User: The target is a bacterial glutathione-dependent formaldehyde-activating enzyme.

Target sequence: MTETAETVARTGGCQCGALRFRAEALRRDAHVCHCRMCQKAGGNLFMAFVGVEAADFAWTRGTPGAFRSSPHVARGFCPACGTPLFYRHDDSSYLAVAIGAFDRPETIPLAFQFGKAQRLPQVGQLAEVTDDGPIEQTAPDFARSVKATRRQHPDHDTESWPPTVS

Starting minibinder: MSRDEIYKKALKTIDDYVKYYKKYPDESQDIHAVYQSLSILDEEQLQEILKELEELKEKEGDVYDEVIDLVKIAIEVKRLNQ

The predicted pose of the binder on its target:
Amino acid sequence: MTETAETVARTGGCQCGALRFRAEALRRDAHVCHCRMCQKAGGNLFMAFVGVEAADFAWTRGTPGAFRSSPHVARGFCPACGTPLFYRHDDSSYLAVAIGAFDRPETIPLAFQFGKAQRLPQVGQLAEVTDDGPIEQTAPDFARSVKATRRQHPDHDTESWPPTVS
Amino acid sequence: MSRDEIYKKALKTIDDYVKYYKKYPDESQDIHAVYQSLSILDEEQLQEILKELEELKEKEGDVYDEVIDLVKIAIEVKRLNQ
């Protein structure tokens, strides 16, 4: 176990662990995009991104797939599990990385949002919808079973994945 | 591309976005692409674009609000990353 006095870089990857990356620094531009294309690309109410300059970003495991969603834009994803990972405009100096792909997404505060005209009304209603409570309290045996069996990479770097079991 | 050509390309990108919005206000466009295309501009160029857009807003109204907000964000981010 290695302890550092200060953690300045961030890591992340896809759900299955086939792709991993390291971002040495983040731009201060974490944001949500509400446009219809981001809703489709993420299969979600919106997508959330943070910029990482090309010099600060490296794939540390695997190679992403890419879909050219328009003449100037590519969207990256994991070819094995489908996790959406990035958005890149050809003229950009940086890669917009999906915040949900980071190991500690809660440490990346949102600064602004785009695509207001296409924002789904459900986004504004989240605080008001019924909260069923944490599954660890309401169905603890099921929650433990899911955690023990899920095909999800841990929220930190590994030398290899999945672990070898004999 | 020269500094002047970069500036003109950015203005055209913004102008095309606004013209499409005027014609099809209910259709989604890729505003994120507009935001990322601004990354190659320096702060002085972004301030000049902002001034031009604010002048256009005075004449043509709130149709420019989204792109004005976008350029303001780009300026702020440029300053923070220096």

Reply: All structures and binding outcomes here come from computational prediction, with nothing measured in an assay.

User: Is binding impaired by alanine in place of the binder's Ser28?

Reply: No, predicted binding is preserved, and the starting design remains the incumbent. This loop serine hydrogen-bonds to the backbone of the target's Arg36 and rests against its Gln118. Alanine, with no hydroxyl, simply packs against Arg36. New hydrogen bonds from the binder's Glu27 and Glu66 may compensate.

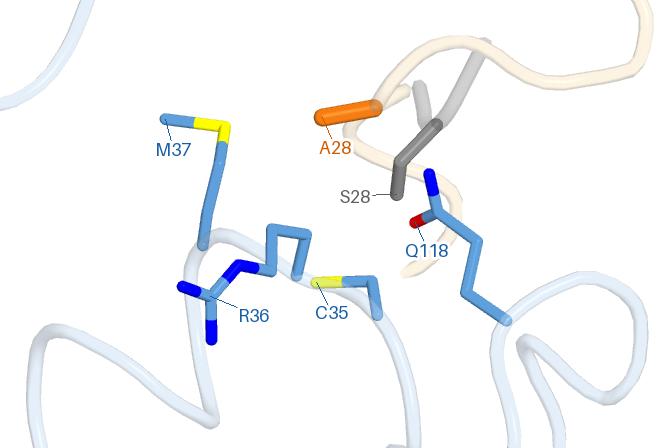
Alanine (orange) in place of Ser28 (gray), with the target's Cys35, Arg36, Met37 and Gln118 in blue. Only one of the repeated predictions is pictured each time, with dashes for its possible hydrogen bonds; only those that persist from model to model count as bonds in the text.

User: Does tyrosine in place of His32 make this a weaker binder?

Reply: No, predicted binding is about unchanged, so the incumbent stays. From the binder's second helix, histidine hydrogen-bonds to the target's His31 and packs against Phe49, Tyr87 and Phe114. Tyrosine does the same and also reaches the target's Cys33 and Ala96, but the binder's Tyr35 loses its hydrogen bond to the target's Asp29. The broader contact brings no net benefit.

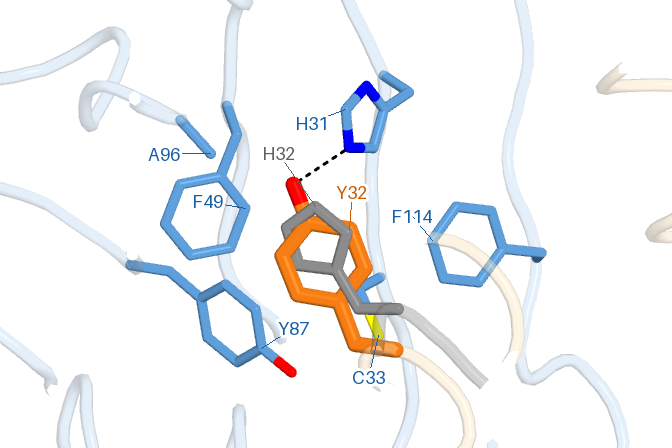
Tyrosine in place of His32, with the target's His31, Cys33, Phe49, Tyr87, Ala96 and Phe114.

User: Is glutamine in place of His32 predicted to strengthen or weaken binding?

Reply: It is predicted to strengthen it, and this candidate becomes the incumbent. Glutamine keeps the hydrogen bond to the target's His31 and the packing on Tyr87 and Phe114, while letting go of Phe49. The contacts alone don't explain the gain. Perhaps a flexible amide settles among these aromatic residues more easily than a rigid ring.

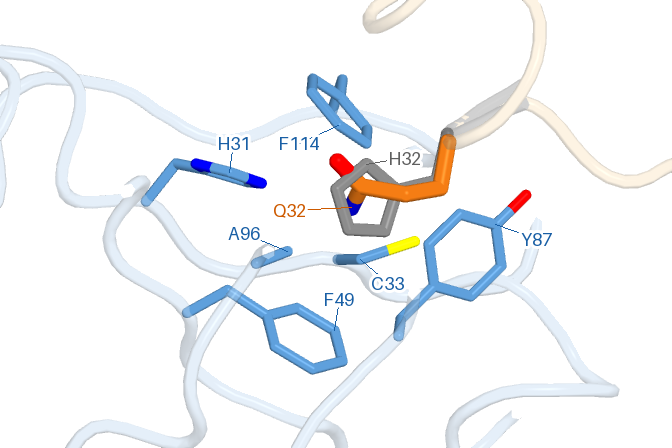
Glutamine in place of His32, with the target's His31, Phe49, Tyr87 and Phe114.

User: With serine in place of Gln32, does the candidate lose or gain affinity?

Reply: Neither, by prediction, and glutamine stays. The shorter serine still touches the target's Tyr87 but gives up Phe114 and the hydrogen bond to His31, which suggests that bond is dispensable. The binder's Gln36 and Ser39 find new hydrogen bonds to the target's backbone, possibly offsetting the losses.

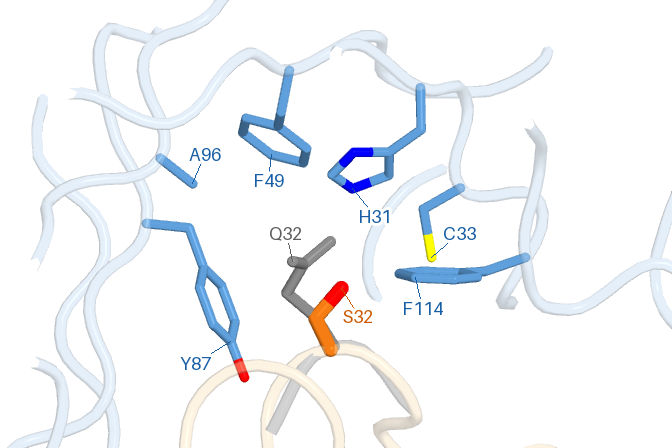
Serine in place of Gln32, with the target's His31, Tyr87 and Phe114.

User: Where does methionine in place of the binder's Gln36 stand relative to the incumbent?

Reply: Ahead in predicted binding, so it takes over, carrying Gln32 along. In the second helix, Gln36 lies against the target's Tyr87, His89, Ser92 and Tyr94, hydrogen-bonding to Ser92 and the backbone of His89. Methionine gives up those bonds, keeps the packing and extends it to Ala96, while the binder's Gln32 picks up the target's Phe49. A flexible nonpolar chain probably suits this ring-lined surface better than an amide, which is costly to strip of water.

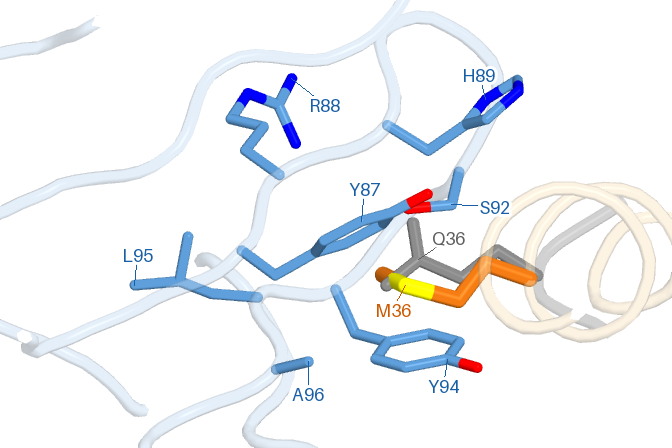
Methionine in place of Gln36, with the target's Tyr87, His89, Ser92, Tyr94 and Ala96.

User: Is binding impaired by tyrosine in place of the binder's Ala33?

Reply: Not at all; predicted binding is enhanced, and the swap joins Gln32 and Met36 in the incumbent. Alanine, also in the second helix, offers only a backbone hydrogen bond to the target's Tyr87. Tyrosine retains it and lays its ring against the target's His72, Val73 and His89, apparently covering surface that a methyl group cannot reach. The binder's Ser37 also gains a hydrogen bond to His89, and its Met1 meets the target's Asp91.

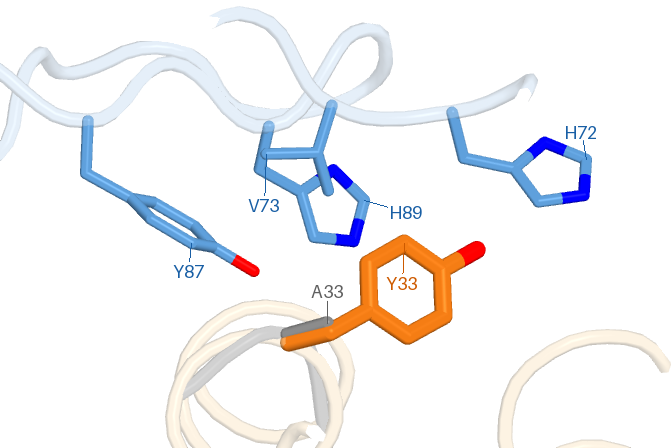
Tyrosine in place of Ala33, with the target's His72, Val73, Tyr87 and His89.

User: Does histidine back in place of Gln32 make this a weaker binder?

Reply: Yes, weaker by prediction, so Gln32 remains. Both residues hydrogen-bond to the target's His31 and pack against Phe49, Tyr87 and Phe114. The difference lies with their neighbours: the binder's Tyr35 loses its bond to the target's Asp29, and Met36 slips off the target's Ala96. The ring may seat the helix less comfortably, consistent with the earlier comparison.

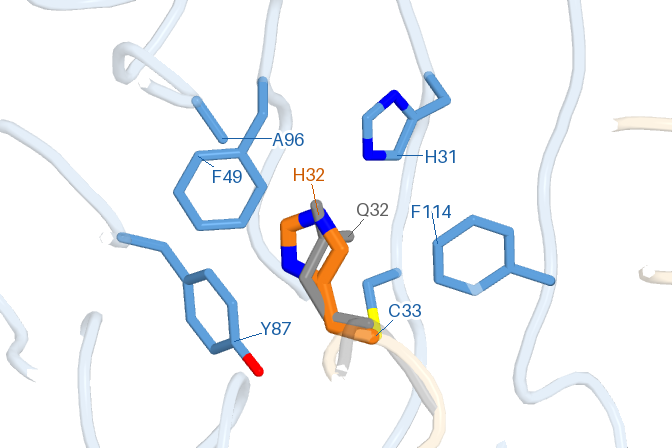
Histidine in place of Gln32, with the target's His31, Phe49, Tyr87 and Phe114.

User: Is lysine in place of the binder's Glu66 predicted to strengthen or weaken binding?

Reply: It is predicted to weaken it, and the incumbent stands. Glu66, in the fourth helix, only grazes the target's Gly115 and Lys116, and lysine just brushes Ala117. Charge acts at a distance, though, so a positive side chain near Lys116 may be unfavourable. The binder's Gln32 also loses the target's Phe114, and Tyr35 loses its bond to the target's Asp29.

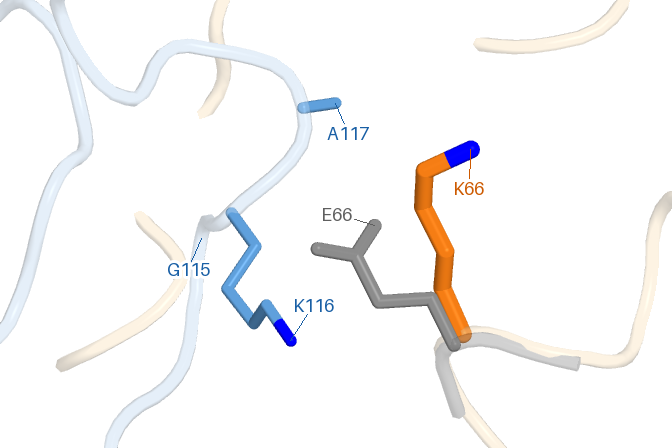
Lysine in place of Glu66, with the target's Gly115, Lys116 and Ala117.

User: With proline in place of the binder's Asp26, is affinity lost or gained?

Reply: Predicted affinity is lost, so the swap is dropped. This loop aspartate scarcely meets the target's Gln118, whereas proline's backbone hydrogen-bonds to it. However, the binder's Ser28 loses both its packing on Gln118 and its bond to the backbone of the target's Arg36. Proline restricts backbone geometry and may reshape the loop unfavourably.

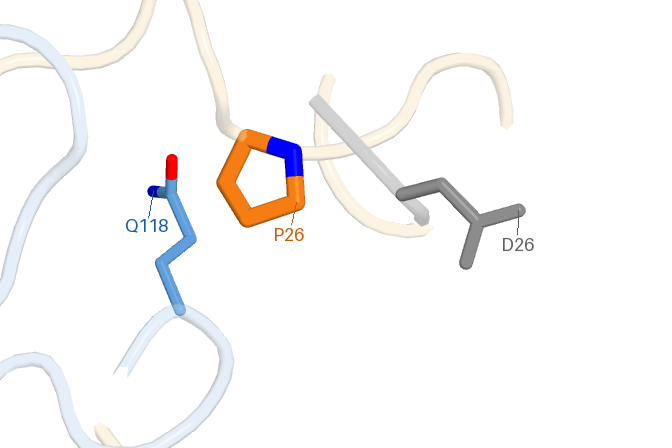
Proline in place of Asp26, with the target's Gln118 and the old binder laid onto the new pose.

User: Where does phenylalanine in place of Tyr33 stand against the incumbent?

Reply: Level in predicted binding, and tyrosine is kept. Phenylalanine packs against the target's His72, Val73 and His89 just as tyrosine does, with the same backbone hydrogen bond to Tyr87. Since only the hydroxyl is removed, the ring seems to be what matters.

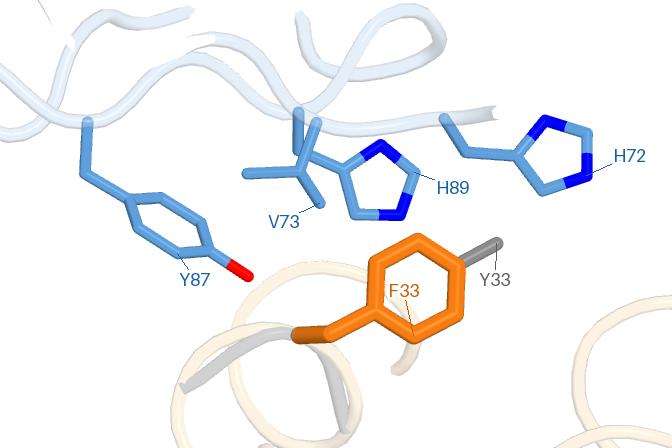
Phenylalanine in place of Tyr33, with the target's His72, Val73, Tyr87 and His89.

User: Is binding impaired by serine in place of the binder's Asp30?

Reply: Yes, predicted binding is severely impaired, and Asp30 stays. Sitting in the loop just before the second helix, aspartate packs against the target's Tyr87 and hydrogen-bonds to it. Serine keeps a bond to Tyr87 but packs on the target's Met37 instead. The binder's Met1, Ser28 and Ile31 lose packing on the target's Asp91, Gln118 and Gly115, respectively. A hydrogen bond alone seems insufficient, so the carboxylate's charge or shape may matter.

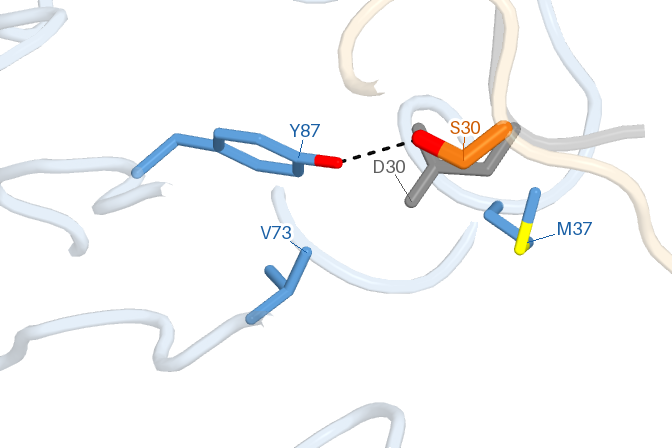
Serine in place of Asp30, with the target's Met37, Val73 and Tyr87.

User: Does valine in place of Asp30 make this a weaker binder?

Reply: Yes, much weaker by prediction, so the incumbent holds. Valine's branched, nonpolar side chain cannot hydrogen-bond to the target's Tyr87 and makes no lasting contact with the target. The binder's Ser37 also loses its bond to the target's His89, and Met1 and Ser28 again lose packing, suggesting that the disturbance spreads.

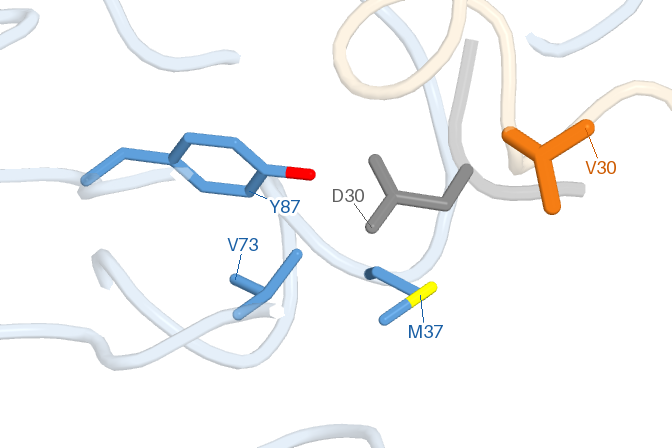
Valine in place of Asp30, with the target's Met37, Val73 and Tyr87.

User: Is leucine in place of Asp30 predicted to strengthen or weaken binding?

Reply: It is predicted to weaken it greatly, and is not kept. Leucine roughly shares aspartate's branching shape, yet it abandons the target's Tyr87 and only skims Met37. Shape alone therefore seems insufficient too, which points to the carboxylate. Aspartate often stabilises the start of a helix, and may do so here as well.

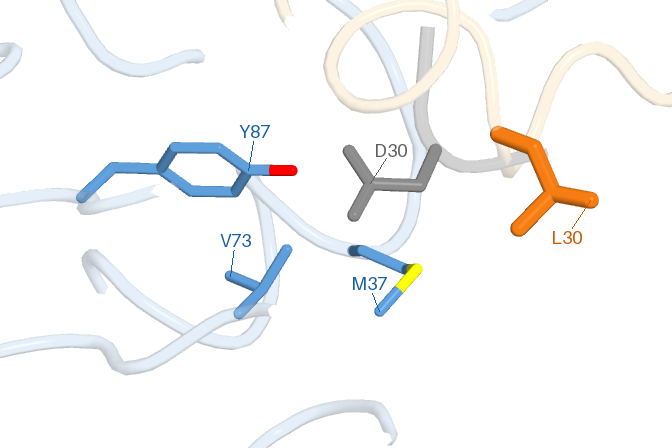
Leucine in place of Asp30, with the target's Met37, Val73 and Tyr87.

User: With glutamine in place of Asp26, does the candidate lose or gain affinity?

Reply: Neither gain nor loss is predicted, so Asp26 remains. Both residues are only faintly in contact with the target's Gln118, and nothing shifts elsewhere. The charge here appears unnecessary, which fits the idea that proline's penalty comes from its constrained backbone.

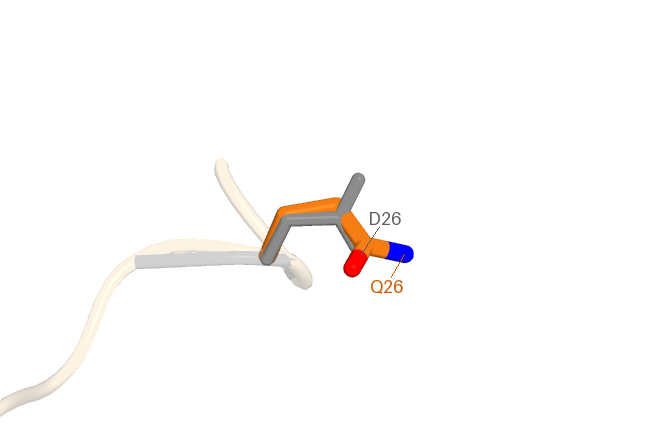
Glutamine in place of Asp26, with no target residue near enough to be drawn.

User: Where does methionine in place of the binder's Leu80 stand relative to the incumbent?

Reply: Level in predicted binding, leaving the incumbent unchanged. From the end of the fourth helix, either residue packs against the target's Arg28. Their similar bulk and nonpolar character probably make them interchangeable here.

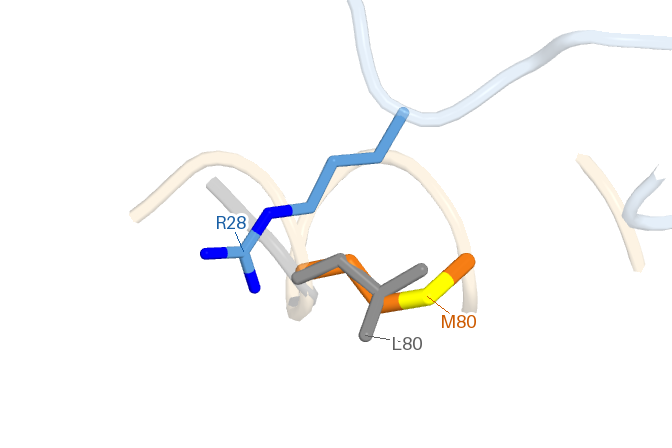
Methionine in place of Leu80, with the target's Arg28.

User: Is binding impaired by glutamate in place of Tyr33?

Reply: Yes, predicted binding is impaired, and tyrosine stays. Glutamate keeps the backbone hydrogen bond to the target's Tyr87 and still touches Val73 and His89, but loses His72. The binder's Ser37 also loses its bond to His89, and new bonds from Ser39 don't make up the difference. A charged chain is probably a poor substitute for a flat ring on this patch.

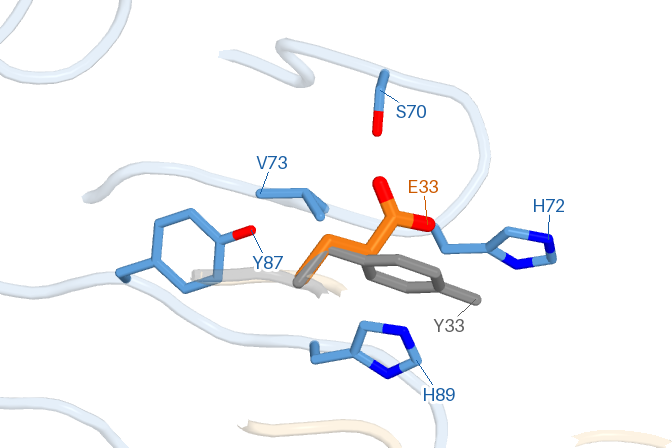
Glutamate in place of Tyr33, with the target's His72, Val73, Tyr87 and His89.

User: Which design is best overall?

Reply: The incumbent carrying Gln32, Tyr33 and Met36. Its predicted binding is far better than the starting design's, and its interface is modelled with confidence.

Final sequence: MSRDEIYKKALKTIDDYVKYYKKYPDESQDIQYVYMSLSILDEEQLQEILKELEELKEKEGDVYDEVIDLVKIAIEVKRLNQ

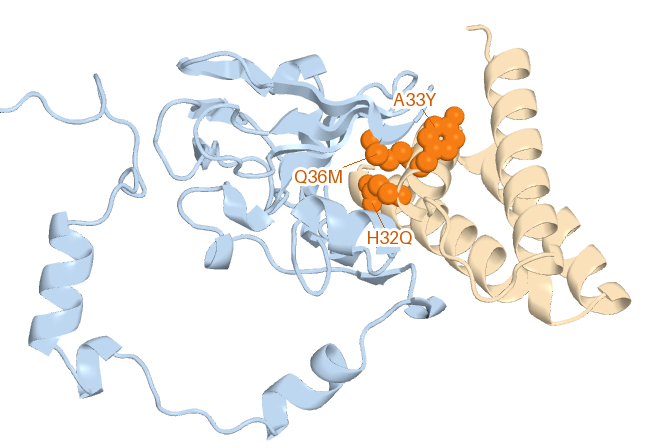
The whole final complex, with the target pale blue, the binder pale orange and the side chains that differ from the start as orange spheres.

User: What does this target want from a binder?

Reply: The predictions favour a helix laid across the target's aromatic strand residues, centred on Tyr87. Just before that helix, binder position 30 needs aspartate, the most sensitive choice among those tried. Position 32 favours glutamine or serine over histidine, and position 33 an aromatic ring against the target's His72, Val73 and His89. Position 36 favours nonpolar methionine between the target's Tyr87, His89, Tyr94 and Ala96.

Around these, the binder's Ile31, Tyr35, Leu70, Ile73 and Val77 cover the target's Phe112 and Phe114, and its Lys9 forms a salt bridge with the target's Asp91, though none of them is tested by a swap. Binder positions 26, 28 and 80 tolerate modest changes. The predictions argue against proline at 26, glutamate at 33, lysine at 66 and, above all, serine, valine or leucine at 30.